# Fitting a minibinder to a calponin-homology domain

How does a small helical protein cover a surface that mixes aromatic rings, aliphatic side chains and charges? It must bury the nonpolar groups without crowding them or leaving charges stranded. The target here is a calponin-homology (CH) domain-containing protein from Euteleostomi, and the binder has 94 residues in four helices.

Target: MATQGNKTEGGTDEEFNDIIKWRSDEHDSVQKKTFTKWINAQFSKTGKTPIKDMFSDLKDGKKLLDLLEGLTGSVLTKEKGSTRVHALNNVNKALQVLHQNNVELVNIGGTDIVDGNHKLTLGLIWSIILHWQVSTQACRQLLCTFKLSMYIFT

Starting binder: DEELIELIRFLIEMLEEAENEQEENFYFMFTLQQMMELVRKLRRKMAGDREKAERFRDEVMDYLDEIEDAFDDGDIEELVEVLQEMADYLEENQ

Backbone model:
């Protein structure tokens, strides 16, 4: 069904398309915030520094390798340099690790991530989240933890 | 926190729009995590009022029981409804 942030009724298709585009941009912004918060929660568990902007901070592949180290338990060495070729090598290594873990990545290549493509970077992170997130049992455990927390007084 | 409430409501909308169990599980878990953070913050504000804190705890526990029942039944529509009601309650206590 239609999601409506601002109920300005447009008289033309162009005005209606502008409203739809604005709502799409707003959803992308909140999705970016959600995924950034998820990534940083993983980094908090492994003692890594947080990212601020997933589209720019993932481009060199180093934070992607950090993320996958935490999720897979494997040591993933990073390129020591900072050129585009080094970034591409890091990202391609991350994509190879994902492939080895049976994560299907349709139409996402290393250059897309190094270039900071918003849609493909979001799609990559979403695929990672869905693969390593979470059974019904994990949801039940979190509910149990939440209920228990209501009896802790600090 | 107004920012945390806004995120919670977005996550509930995404849960409602979820197309599969994996998406449902992610948005549900992330909603619960953000709600836990908000509840902790609100309880801290109530530290000087024992009666208010106990009523808040009891009400939150009632919502969590309803959420658990909806989750156990696999009733996403009910789960979304209870989560929205809990979000409304938490917002009222900011």
């Amino acid at each position: 069904m239609a999601t409506q942030g601002n109920k300005t009724e447009g008289g033309t298709d162009e005005e209606f398309n502008d409203i739809i585009k604005w709502r799409s941009d707003e959803h992308d912004s909140v999705q970016k915030k959600t995924f950034t918060k998820w990534i940083n929660a993983q980094f908090s568990k492994t003692g890594k520094t947080p990212i601020k902007d997933m589209f720019s901070d993932l481009k060199d592949g180093k934070k992607l390798l950090d993320l996958l180290e935490g999720l897979t338990g494997s040591v993933l060495t990073k390129e020591k340099g900072s050129t585009r070729v080094h970034a591409l090598n890091n990202v391609n290594k991350a994509l190879q690790v994902l492939h080895q873990n049976n994560v299907e990545l349709v139409n996402i290549g290393g250059t897309d991530i190094v270039d900071g493509n918003h849609k493909l970077t979001l799609g990559l992170i979403w695929s990672i989240i869905l693969h390593w997130q979470v059974s019904t049992q994990a949801c039940r455990q979190l509910l149990c933890t939440f209920k228990l927390s209501m009896y802790i007084f600090t | 926190d107004e920012e945390l409430i806004e995120l919670i409501r977005f996550l509930i909308e995404m849960l409602e729009e979820a197309e599969n169990e994996q998406e449902e599980n992610f948005y549900f878990m992330f909603t619960l995590q953000q709600m836990m953070e908000l509840v902790r913050k609100l309880r801290r504000k109530m530290a000087g009022d024992r009666e208010k804190a106990e009523r808040f705890r009891d009400e939150v526990m009632d919502y969590l029981d309803e959420i658990e029942d909806a989750f156990d039944d696999g009733d996403i529509e009910e789960l979304v409804e209870v989560l929205q009601e809990m979000a409304d309650y938490l917002e009222e206590n900011q």

All structures and changes in binding are predictions, not measurements. Each candidate carries edits to the binder and is compared with the running best, initially the starting binder.

## The faces of helices 2 and 3

Is the interaction with the target likely to be reinforced by E21R, F26V and L64F?

Result: No, it is likely to be greatly undermined. In the starting binder, Glu21 hydrogen-bonds to target Thr136, Phe26 nestles against target Thr34, Trp38, Trp126 and Ile129, and Leu64 meets target Phe146 and Lys147. The candidate has no reliable pose. Losing the well-surrounded ring at 26 is one plausible cause.

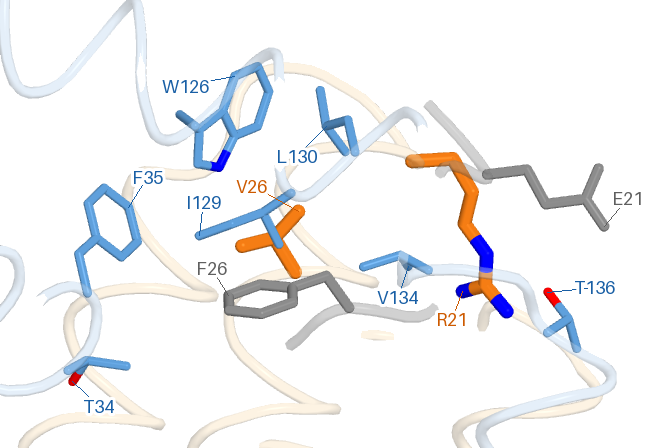
F26V and E21R near target Trp126, Ile129 and Thr136, with old side chains gray, new ones orange and target residues blue. Only one of the repeated predictions is pictured each time, with dashes for its possible hydrogen bonds; the text goes by what most predictions agree on, which may be fewer bonds.

Would M61Q and E68L leave the binder binding any differently from the running best?

Result: No, predicted binding is essentially unchanged, and the edits are not kept. Gln61 retains target Met150 but loses methionine's contacts with Lys147 and Tyr151. Leu68 gives up a salt bridge to target Lys147 but lies against that residue, Arg140 and Leu143. Nonpolar contact may offset the losses.

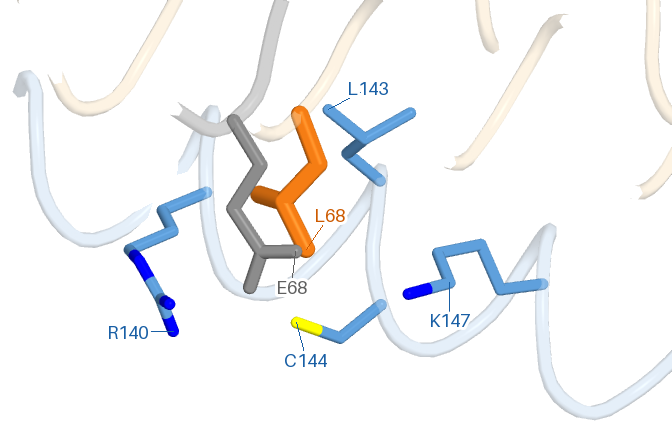
E68L beside target Arg140, Leu143 and Lys147.

Is the L4F, R57L, D72S candidate expected to bind less well than the running best?

Result: Yes, less well. Binder Leu4 only grazes target Lys37, whereas Arg57 rests on target Met150 and Tyr151, and Asp72 pairs with target Arg140. Serine cannot supply that charge pair, but without a dependable pose the cause stays uncertain.

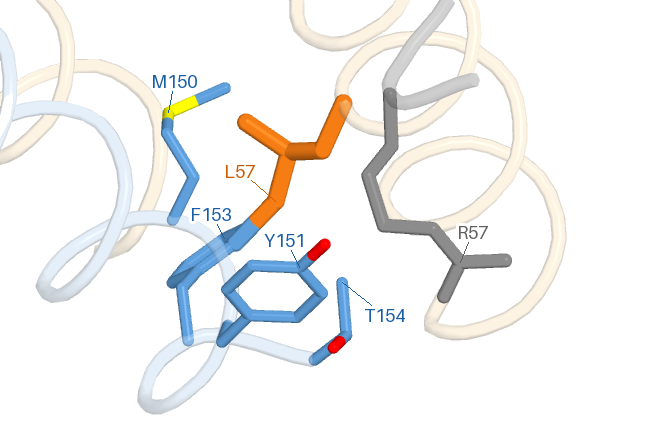
R57L near target Met150, Tyr151 and Phe153.

How is the E37W, V60I, L64M candidate predicted to bind compared with the running best?

Result: It is predicted to bind far more weakly. Binder Glu37 hardly reaches target Lys37, while Val60 touches target Met150 and Leu64 touches target Phe146 and Lys147. Added bulk or altered shape may disturb the fit, though no trustworthy pose is available to show it.

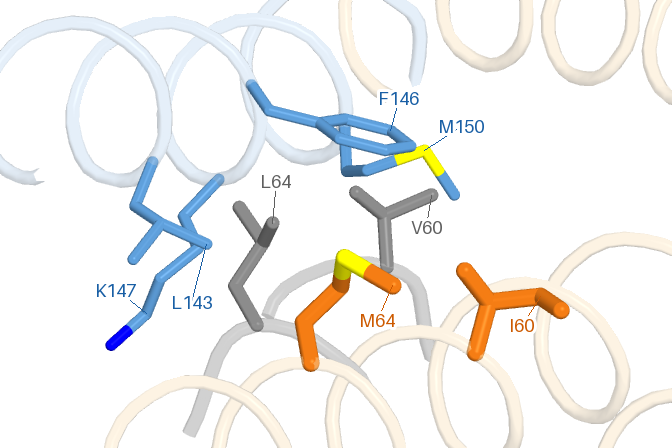
L64M and V60I near target Phe146, Lys147 and Met150.

Is the interaction likely to be reinforced by V39F and R57L?

Result: No, it is likely undermined. Phe39 reaches only the target residues that valine already does, Phe146 and Met150. Leu57 keeps target Met150 but loses Tyr151, and binder Arg43 no longer rests on Met150. Both R57L candidates fare worse, suggesting that arginine's reach helps, although neither isolates the edit.

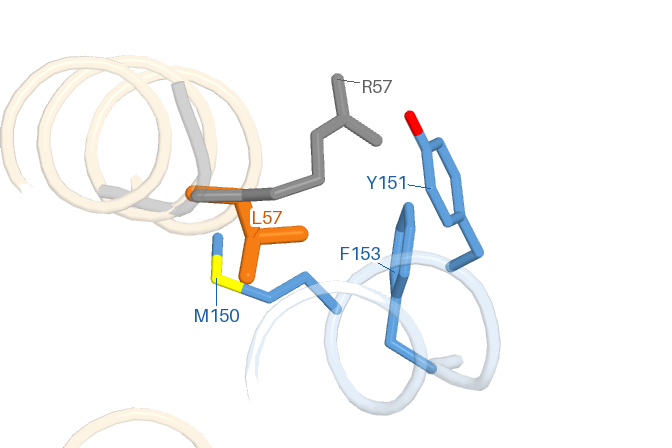
R57L beside target Met150 and Tyr151.

## Helix 1 and the start of helix 2

Would Q22N and E23W change how the binder binds relative to the running best?

Result: Yes, it is predicted to bind more strongly, and this becomes the running best. Glu23 touches only target Trp126, while Trp23 also spans Gln31 and Phe35. Asn22 trades glutamine's hydrogen bond to the target Leu130 backbone for contact with Trp126, Leu130 and Val134. A broad ring plausibly suits this aromatic patch better than a charge, but the edits share the credit.

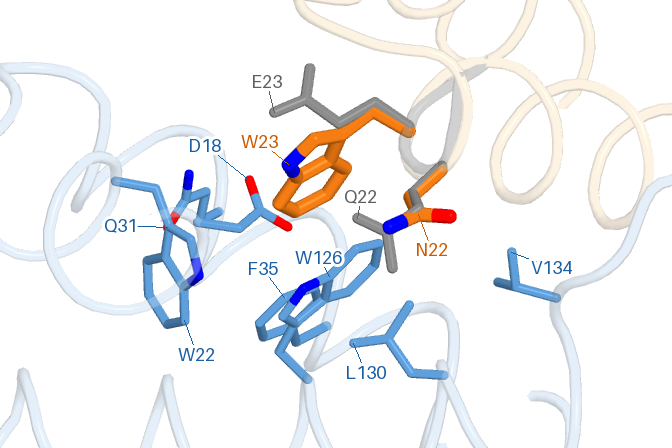
E23W and Q22N near target Phe35, Trp126 and Leu130, with the old binder laid onto the new pose.

Is the M14E, N22D, N25K candidate expected to bind less well than the running best?

Result: No, it is expected to bind better, and all three edits carry forward. Lys25 keeps asparagine's hydrogen bond to target Thr136 and contact with Cys139, and its longer chain also lies along Val134 and Thr136. Asp22 stays on target Trp126 and Leu130 but leaves Val134. Glu14, like methionine, merely brushes target Val30. Lysine's extra coverage may explain the gain.

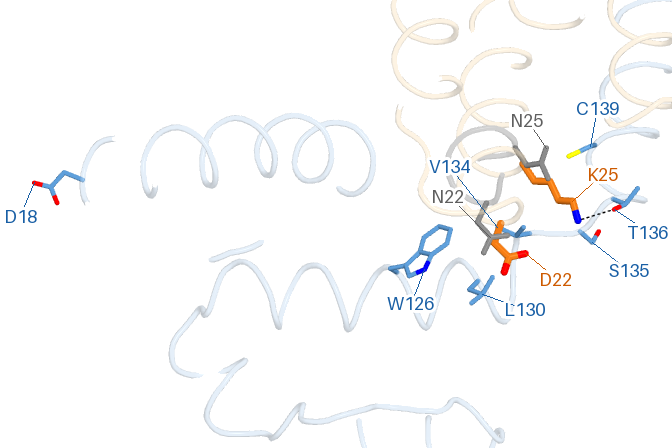
N25K and N22D near target Leu130, Val134, Thr136 and Cys139.

How is the F10L candidate predicted to bind compared with the running best?

Result: It is predicted to bind more tightly and becomes the running best. On helix 1, Phe10 contacts target Val30 and Thr34; Leu10 contacts Glu26 and Val30. Binder Leu7 also gains target Lys33. This lone edit earns the credit, perhaps because a smaller nonpolar group lets the helix settle better.

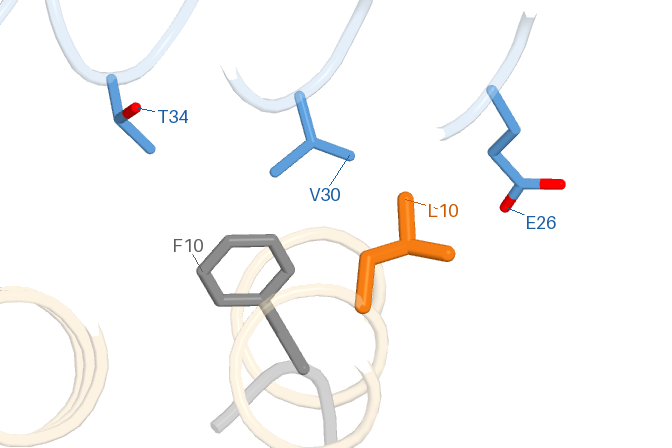
F10L beside target Glu26, Val30 and Thr34.

## Along helices 2 and 3

Is the interaction likely to be reinforced by M29V, F30L and L32F?

Result: No, it is likely to be severely undermined. Met29 reaches among target Gln133, Val134, Ala138, Cys139 and Leu142, a hollow that valine scarcely touches. Leu30 keeps target Thr34 but loses phenylalanine's contacts with Lys37 and Trp38. Phe32 finds no partners beyond leucine's. The shortened side chains probably leave gaps.

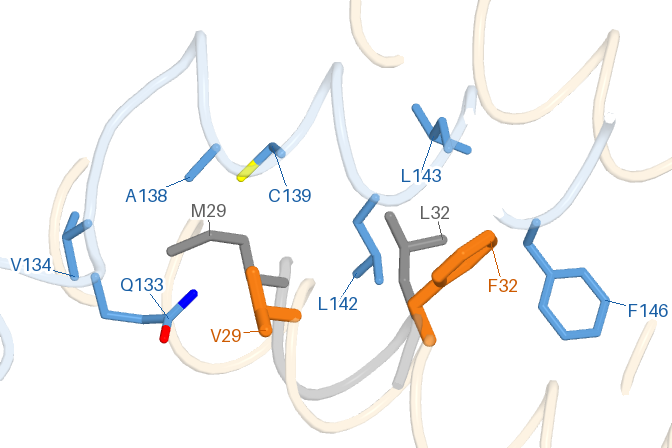
M29V and L32F near target Val134, Cys139, Leu142 and Phe146.

Would K25R and D72I leave the binder binding differently from the running best?

Result: Yes, much more weakly, by prediction. Arg25 covers much the same target patch as lysine and hydrogen-bonds to Thr136. Ile72, however, forfeits aspartate's salt bridge to target Arg140 and hardly meets it. The lost charge pair is the likelier cause.

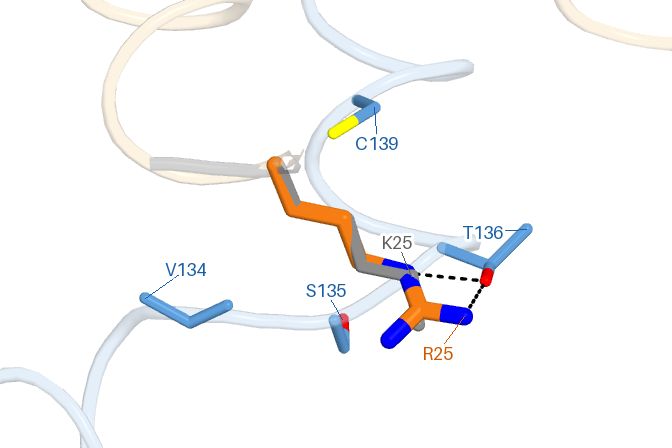
K25R beside target Val134, Ser135, Thr136 and Cys139.

Is the L64S, D72I candidate expected to bind less well than the running best?

Result: Yes, far less well. Neither new residue holds steady contact with the target. Ser64 abandons leucine's place against target Phe146 and Lys147, and the bridge to target Arg140 disappears again. Serine is probably too small and polar for this position.

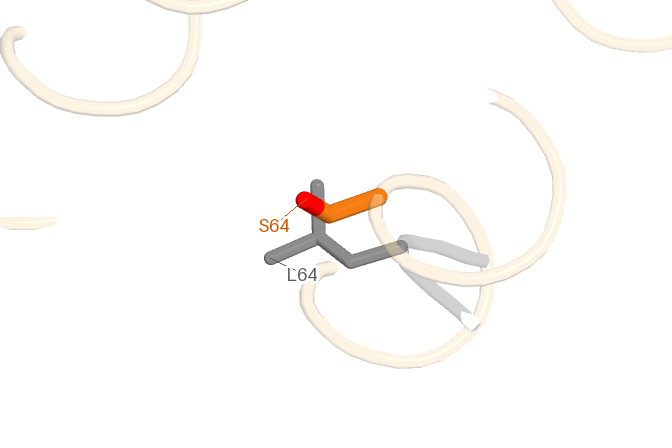
L64S, with the old binder laid onto the new pose and no target residue close enough to draw.

How is the M35V, F71Y candidate predicted to bind compared with the running best?

Result: It is predicted to bind more weakly. Val35 still touches target Phe146, as methionine does, but binder Met86 loses that ring. Tyr71 keeps target Cys139 and Arg140 while losing phenylalanine's contact with Thr136. Either the shorter chain or the added hydroxyl could loosen the fit.

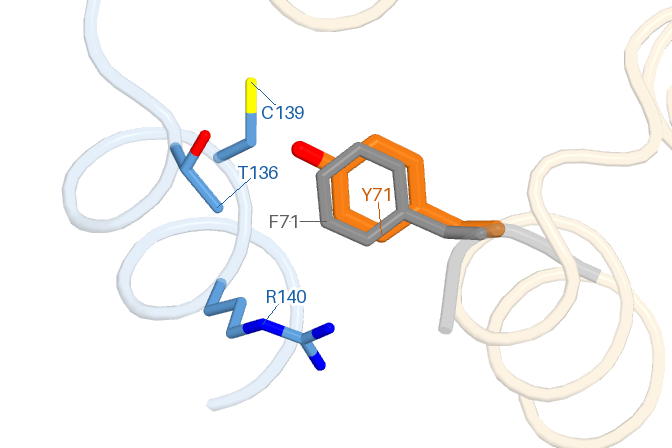
F71Y beside target Thr136, Cys139 and Arg140.

Is the interaction likely to be reinforced by F30M and L64V?

Result: Yes, it is likely reinforced, and both edits join the running best. Met30 loses target Lys37 but keeps Thr34 and Trp38, the ring that leucine misses at this position. Val64 retains target Phe146 and Lys147. Binder Phe26 gains target Trp38, and binder Val60 gains target Phe146. Slimmer nonpolar side chains may let their neighbours approach more closely.

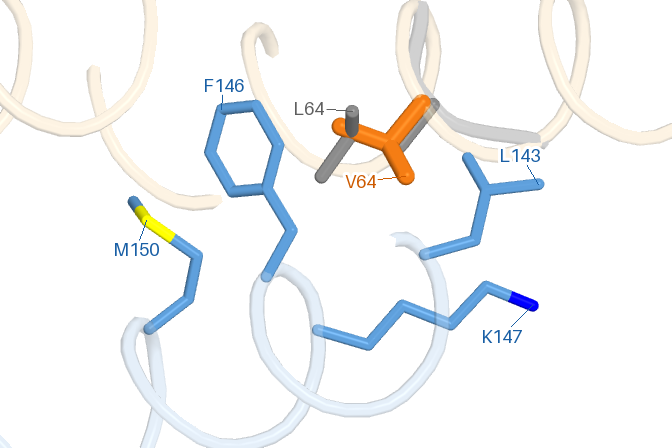
L64V beside target Leu143, Phe146 and Lys147.

## Around target Thr34 and Cys139

Would L11Y and F28R leave the binder binding differently from the running best?

Result: Yes, far more weakly, by prediction. Binder Leu11 sits against target Thr34, and Phe28 covers target Cys139 and Leu143. No credible pose emerges. Tyrosine may crowd the first site, or arginine may bring an unpaired charge to the nonpolar second.

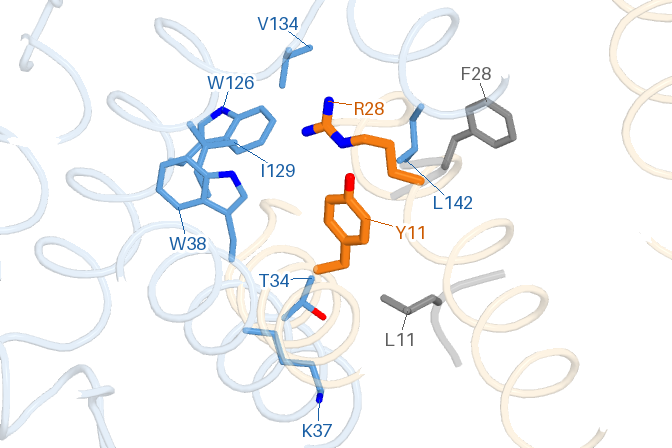
F28R and L11Y, with the candidate laid onto the earlier design's pose near target Thr34, Trp38 and Leu142.

Is the L11H, F26L candidate expected to bind less well than the running best?

Result: Yes, much less well. His11 keeps leucine's contact with target Thr34 and adds a hydrogen bond. Leu26 retains target Phe35 and Trp126 but loses Thr34, Trp38 and Ile129. Together with the F26V candidate, this suggests that the pocket needs a full ring, though neither edit appears alone.

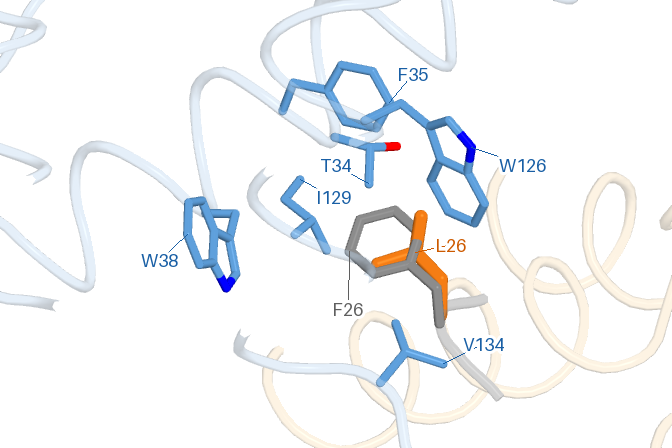
F26L beside target Phe35, Trp38, Trp126 and Ile129.

## What this target wants

The best design overall carries F10L, M14E, Q22D, E23W, N25K, F30M and L64V. It has a confidently modelled interface and is predicted to bind far better than the start.

Final binder: DEELIELIRLLIEELEEAENEDWEKFYFMMTLQQMMELVRKLRRKMAGDREKAERFRDEVMDYVDEIEDAFDDGDIEELVEVLQEMADYLEENQ

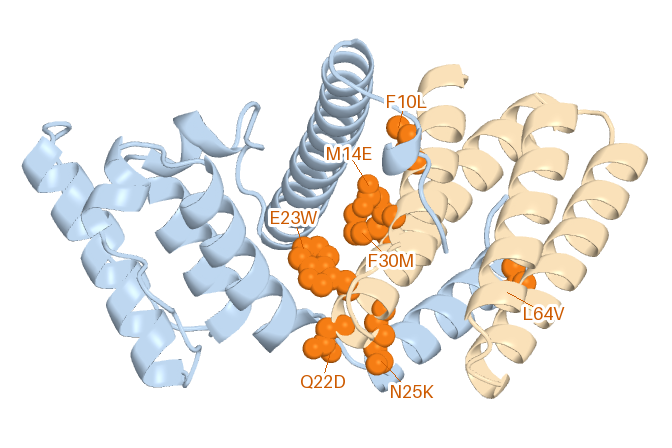
The final complex, with the target pale blue, the binder pale orange and side chains that differ from the start as orange spheres.

The predictions favor a largely nonpolar helix 2. Binder Trp23 and Phe26 cover the target's aromatic patch around Phe35 and Trp126, flexible Met30 meets Trp38, and Met29 fills the hollow by Val134 and Leu142. Binder Phe28 and Phe71 flank target Cys139, with Lys25 lying alongside. Modest aliphatic residues suit binder position 10, against target Val30, and positions 39, 60 and 64, around target Phe146.

At the edge, the predictions favor keeping binder Asp72 opposite target Arg140 and long Arg57 near target Met150, while the salt bridge from binder Glu68 appears replaceable. They argue against shrinking positions 26 or 29, placing a charge at 28, or making 64 bulky or polar. Most of these lessons rest on combined edits, and only F10L stands alone.